# Nanobody changes at a basic patch of a DUF4326 protein

The surface this nanobody covers is a patch of loops and helices where lysines and arginines surround a few aromatic side chains. It belongs to the target, a DUF4326 domain-containing protein from unclassified Caudoviricetes. Nothing here is measured: all structures and outcomes are computed predictions.

Target sequence: MRIGKVSDAPLAGFVDVRIDRKTIFGNKFPISLTGSRKESCDRYEAWAFSRMRKPKSKYRRRILALRQQYLAGAKLRLLCHCYPKRCHGQTIRKLIMGAS

Starting binder: QVQLVESGGGLVQAGGSLRLSCAASGYTSSIDFMGWFRQAPGKEREGVAAMFYGLRLILYADSVKGRFTISRDKGKNTVYLQMDSLKPEDTATYYCAADDDNDYYDKPDQWGQGTQVTVSS

Modelled complex:
């Protein structure tokens, strides 16, 4: 599973998944509120894990659907605007792969 | 269908105060996030203050800490932004955003018309 930019050209064999603010995966903890990229990513991770513990969460359903595709052999590429800098895509990758 | 309505903006002199309101309707579950964002002409939209109820967390932009206070009226699903010691640089259109435990809003950057705050010297 890879992370790339929304502006990247399609990559053969990969299914592109947008994770920017036009999607449910968007980061609600911008640097303007948190003061740093590290804090932004850490807050997103805490929030995302809390959503995974809620059985009715739409966020959880979307992550689990992607996990099922990944486990079935799909090559996923997560598209954001921040790559290659650290971003919330690292959290989404962890959740899809089943790591805590 | 969930709707957010901002109000309370206006023209005020520097050092003055305003209180913004955001009323949320159409929720079927508890609200998990409510926040205020602002955008001045020619600038990127920025976060101002946000309340994450499930995380028991309140965040403020550094530029407004100590001057702005976010609060919530749970009985009416209303969030407020008390803005004290206003400065000309606070001039912007202010927008609210919300999310509930069922993730009704996919993208909190879907904006209404917002409420204008203009601070004169």

Numbering is sequential along each chain, with no antibody scheme. Changes always refer to the binder, and target residues are labelled as such.

At the start, the binder's CDR2 lays F52 and L59 against target F29, L55 against target W47, and L57 against target R43. D32 in CDR1 and D99, D101 and D103 in CDR3 form salt bridges among target K28, R51 and K54. This design is the current lead as the trials begin.

## Trial 1

The predicted affinity conferred by L57S, D101A and D109S trails that of the current lead, which stays. The variant has no reliable pose. Serine shortens the CDR2 side chain that lay against target R43, and alanine removes the CDR3 charge paired with target R51 and K54. Either could matter, while D109 only grazed the target.

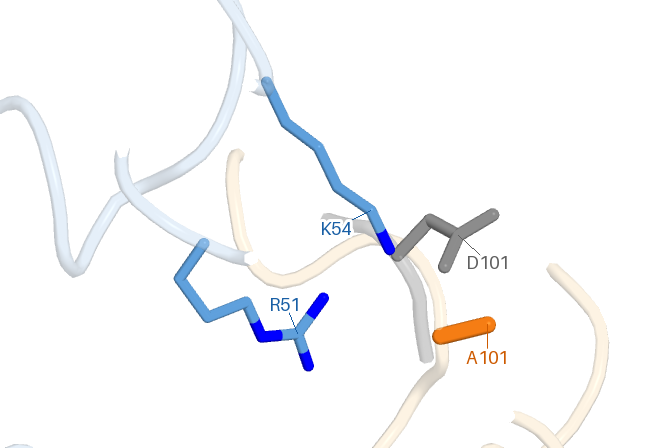
D101A beside target R51 and K54, with the old side chain gray, the new one orange and target residues blue. Each close-up shows one of several predicted models, with close polar atoms joined by dashes; the description keeps to bonds found in a majority of the models.

## Trial 2

Modeling suggests that, upon Y104E, K107N and P108L in CDR3, the binder gains affinity. P108 had no lasting contact, whereas L108 lies along target R21, G26, N27 and K28 and makes a backbone hydrogen bond with R21. Leucine, unlike proline, has a backbone NH to offer, which may help. N107 settles against target K22 and T23, and position 104 still only skims target K58. All three changes carry forward, with the credit undivided.

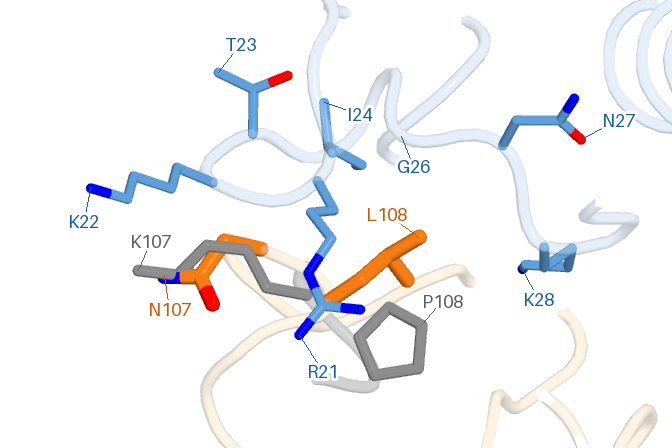
P108L and K107N beside target R21–I24 and G26–K28.

## Trial 3

Against the current lead, L55M, L59D and D109W likely lose heavily on binding and are dropped. The model cannot place this binder with confidence. Aspartate puts a charge where L59 met target F29, L33 and R43, a largely nonpolar contact, and tryptophan cannot keep D109's salt bridge to target R21. Both are plausible costs.

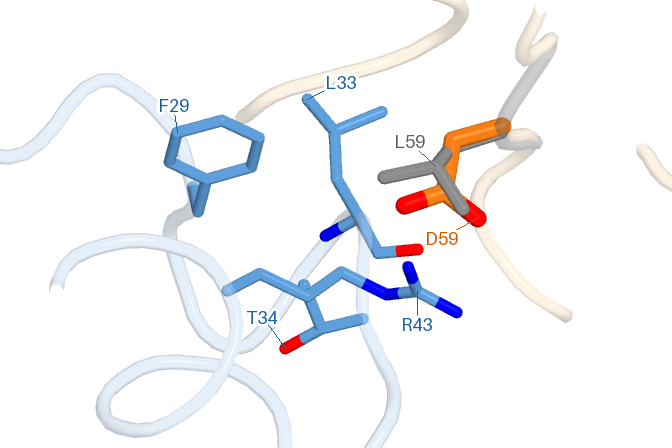
L59D, laid onto the earlier design's pose, beside target F29, L33, T34 and R43.

## Trial 4

Judged against the current lead, D101S, N102Y, Y105I and L108I confer diminished predicted binding and are not kept. S101 loses the salt bridges to target R51 and K54. I108 only brushes target R21, perhaps because its branch near the backbone fits the loop less well than leucine's shape. Y102 adds a hydrogen bond to target K56, and I105 makes no steady contact.

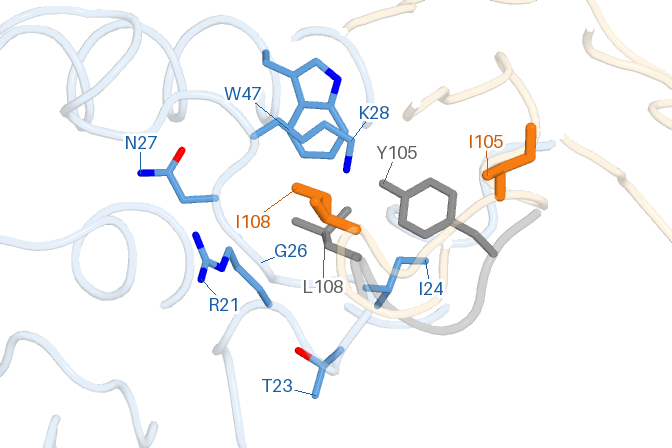
L108I and Y105I beside target R21, I24 and G26–K28.

## Trial 5

The predicted affinity conferred by F52L, L59F, D99N and E104F falls far below that of the current lead, which stands. No dependable pose emerges. The set reshapes two side chains touching target F29 and removes two negative charges, including the one paired with target K28. The causes cannot be separated.

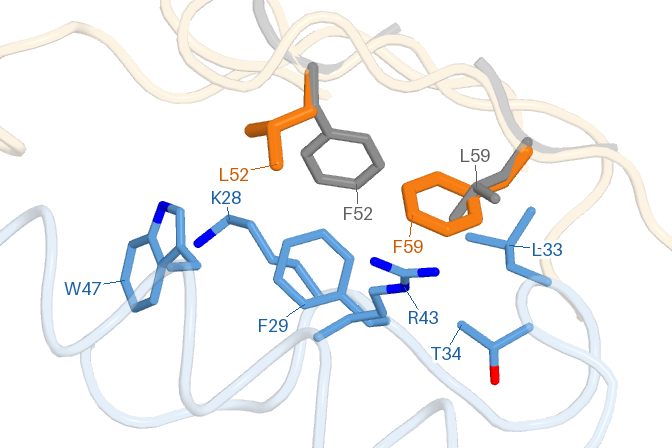
L59F and F52L beside target K28, F29, L33, R43 and W47.

## Trial 6

Modeling suggests that, upon L57W alone, the binder gains affinity. Leucine at this CDR2 position reached only target R43, while tryptophan spans target F29, R43 and A46. Its broad ring probably buries more nonpolar surface. Binder F52 also gains contact with target W47, although L108 lets go of target R21 and G26. This becomes the current lead.

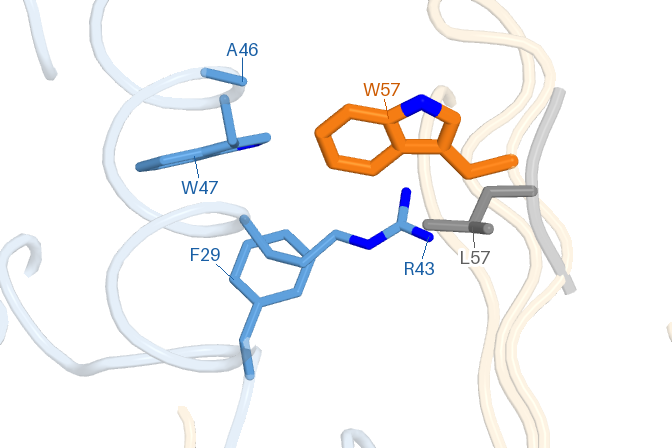
L57W beside target F29, R43, A46 and W47.

## Trial 7

Against the current lead, N102Q, Y105T and N107E likely lose by a wide margin and are discarded. N102 rested against target K56 and shared a backbone hydrogen bond with target K58, but Q102 merely skirts both. Binder D103 also loses its bonds to target R51 and S57. Positions 105 and 107 have no stable contact before or after, so a shift of the CDR3 loop may be responsible.

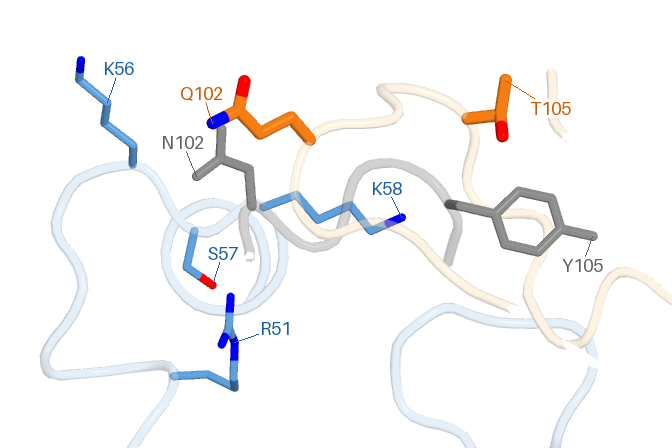
N102Q and Y105T beside target R51, K56, S57 and K58.

## Trial 8

Judged against the current lead, F33Y, F52K and L108R confer sharply diminished predicted binding and are set aside. The variant's placement is uncertain. All three original side chains touched target K28, and F52 also met target F29 and W47. Two new positive charges beside that lysine could repel it.

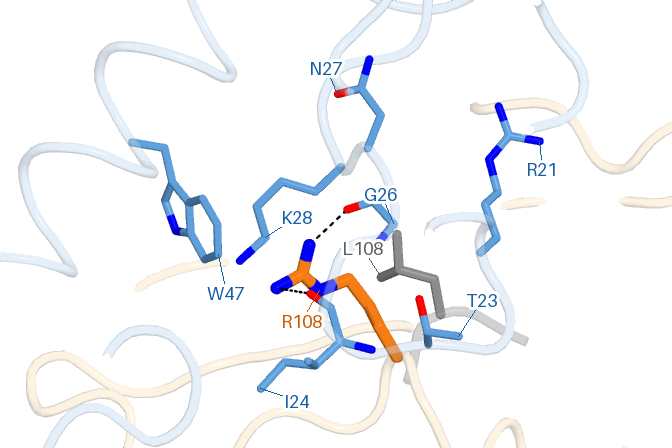
L108R beside target R21, T23, I24 and G26–K28.

## Trial 9

The predicted affinity conferred by D32N roughly equals that of the current lead, so D32 stays. Neutral asparagine gives up the CDR1 salt bridge to target R51, but binder D101 forms one instead. That handover may explain why the charge is dispensable here.

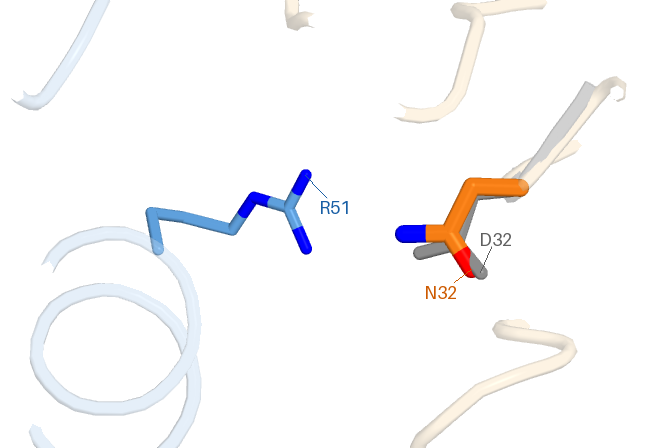
D32N beside target R51.

## Trial 10

Modeling suggests that, upon D32E, N102Q, N107K and D109F, the binder gains affinity. The longer E32 hydrogen-bonds to target W47 and lies along target R51. F109 trades a salt bridge with target R21 for packing against target K28, whose long hydrocarbon stem suits a ring. The restored K107 meets target K22, and Q102 stays against target K56 but loses the backbone bond to K58. Binder D99 and D101 gain salt bridges to target K58 and R51, respectively. The whole set enters the current lead.

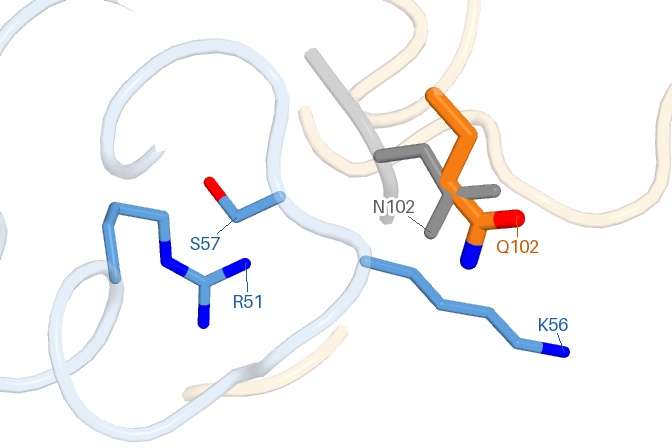
N102Q beside target R51, K56 and S57.

## Trial 11

Against the current lead, F52L likely ties on binding, and F52 is retained. Leucine keeps the contact with target F29 but gives up target K28 and W47. Binder F33 moves against target K28 and F29, and binder W57 reaches target W47, so neighbouring rings appear to compensate.

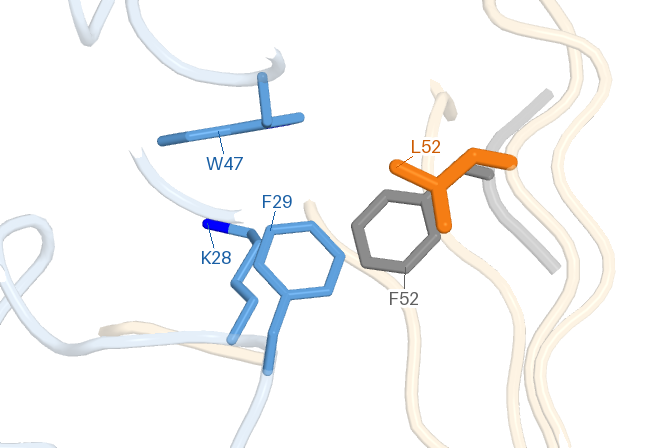
F52L beside target K28, F29 and W47.

## Trial 12

Judged against the current lead, L55F, K107N and L108Y confer diminished predicted binding and are not adopted. F55 extends from target W47 to A46 and S50, and Y108 adds a hydrogen bond to the backbone of target N27. However, N107 slips off target K22, binder E32 and F52 lose their contacts with target W47, and binder D99 loses its bridge to target K58. The larger rings may gain local contact at the expense of overall fit.

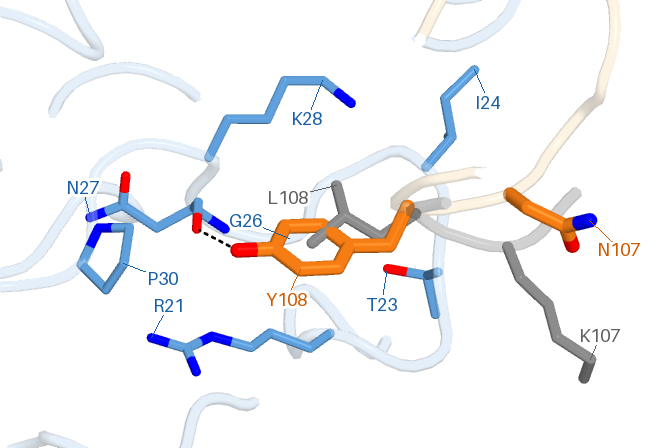
L108Y and K107N beside target R21, T23, I24 and G26–K28.

## Trial 13

The predicted affinity conferred by D99S, D103S and Y105Q trails that of the current lead, which holds. The serines cannot keep the salt bridges from D99 to target K28 and K58 or from D103 to target K58. Q105 preserves its backbone hydrogen bond to that lysine, so lost charge pairing is the likelier cause.

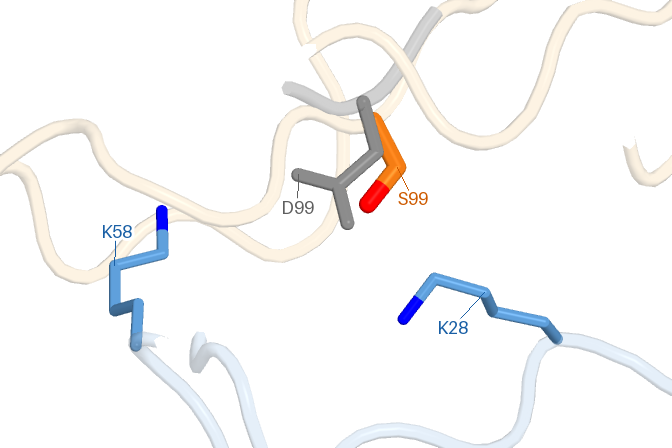
D99S beside target K28 and K58.

## Trial 14

Modeling suggests that, upon L55G, L59T and D101E, the binder loses a great deal of affinity, and the set is dropped. Glycine has no side chain to cover target W47, and T59 keeps target L33 but loses F29. E101 pairs with target K54, abandoning D101's bonds to target R51, S57 and K58. Keeping the charge thus does not preserve the partners.

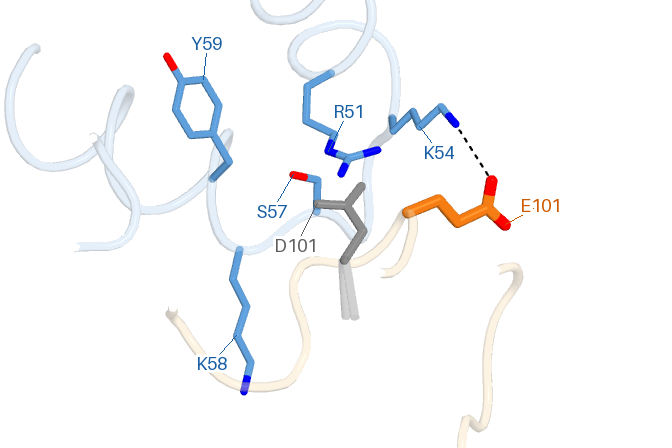
D101E beside target R51, K54, S57 and K58.

## Trial 15

Against the current lead, E104S, K107E and F109L likely lose on binding and are left behind. S104 lacks the salt bridge to target R61, and E107 loses contact with target K22 despite their opposite charges. L109 still touches target K28, which points tentatively to the other two changes.

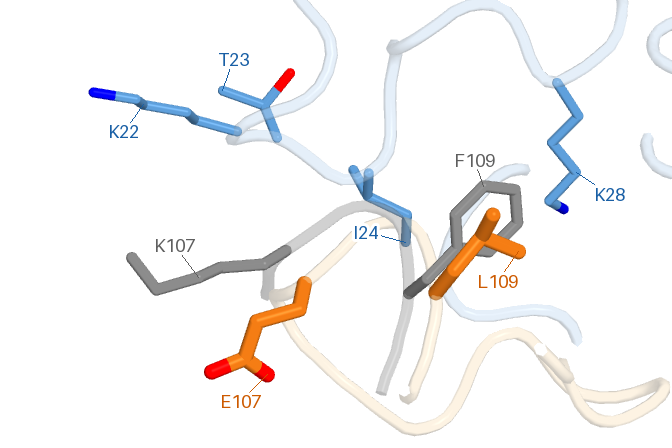
K107E and F109L beside target K22, T23, I24 and K28.

## Trial 16

Judged against the current lead, D99R confers diminished predicted binding, and D99 stays. Aspartate bridged target K28 and K58, whereas arginine brings a positive charge close to K28. Repulsion and the lost bridges probably outweigh its packing against that lysine.

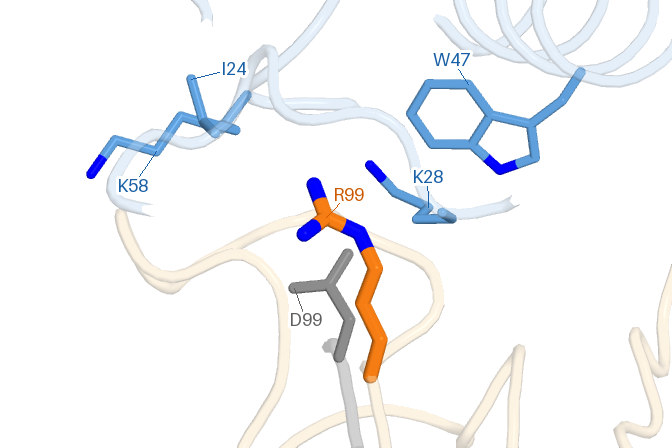
D99R beside target I24, K28, W47 and K58.

## Trial 17

The predicted affinity conferred by F52S, D101G, D106S and F109L falls far short of that of the current lead, which remains. The model finds no convincing arrangement. Serine removes the ring that met target K28, F29 and W47, and glycine removes the charge paired with target R51. D106 bonded to target I24 through its backbone, so the effect of replacing it is unclear.

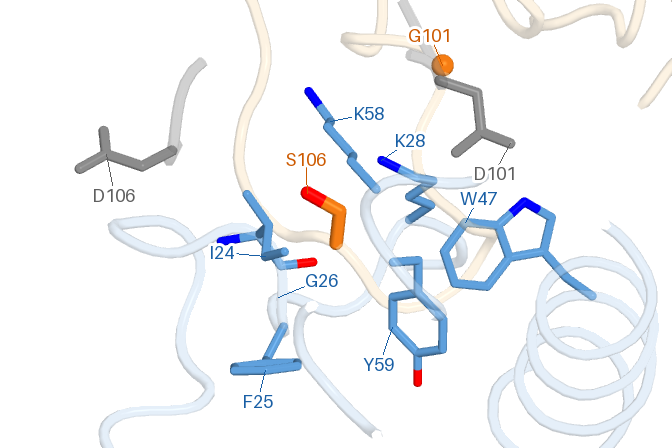
D101G and D106S, laid onto the earlier design's pose, beside target I24–G26, K28, K58 and Y59.

## The final design

The best design overall comes from trial 10. It is predicted to bind far better than the start, with a confidently modelled interface. Its net changes are D32E, L57W, N102Q, Y104E, P108L and D109F.

Final binder: QVQLVESGGGLVQAGGSLRLSCAASGYTSSIEFMGWFRQAPGKEREGVAAMFYGLRWILYADSVKGRFTISRDKGKNTVYLQMDSLKPEDTATYYCAADDDQDEYDKLFQWGQGTQVTVSS

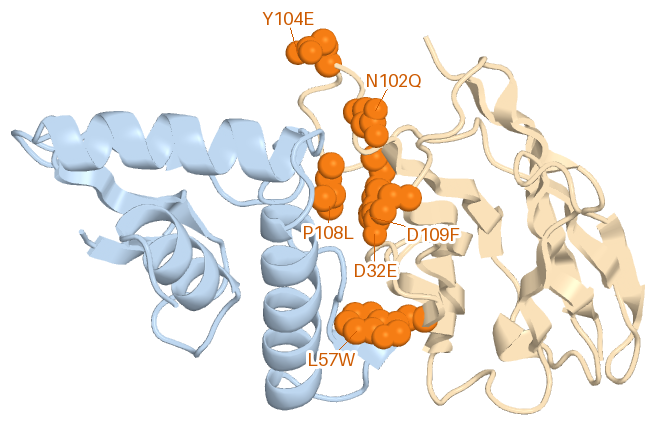
The final complex, with the target pale blue, the binder pale orange and side chains that differ from the start as orange spheres.

## What this target wants

The predictions favor nonpolar CDR2 side chains over target F29, L33, A46 and W47. Tryptophan at binder position 57 is the only gain shown in isolation. Position 52 accepts phenylalanine or leucine, and the leucines at 55 and 59 are best kept, though they were only replaced alongside other changes.

They also favor well-placed CDR3 acids: binder D99 between target K28 and K58, D101 at target R51, D103 at target K58 and E104 at target R61. Binder L108 and F109 supply nonpolar cover around target K28, while position 32 can do without its charge.

The predictions argue against a positive charge facing target K28, shown most directly by D99R. With less certainty, since the changes came in groups, they disfavor small or polar replacements in the CDR2 patch, any replacement tried for D101, and swapping L108 for isoleucine, tyrosine or arginine.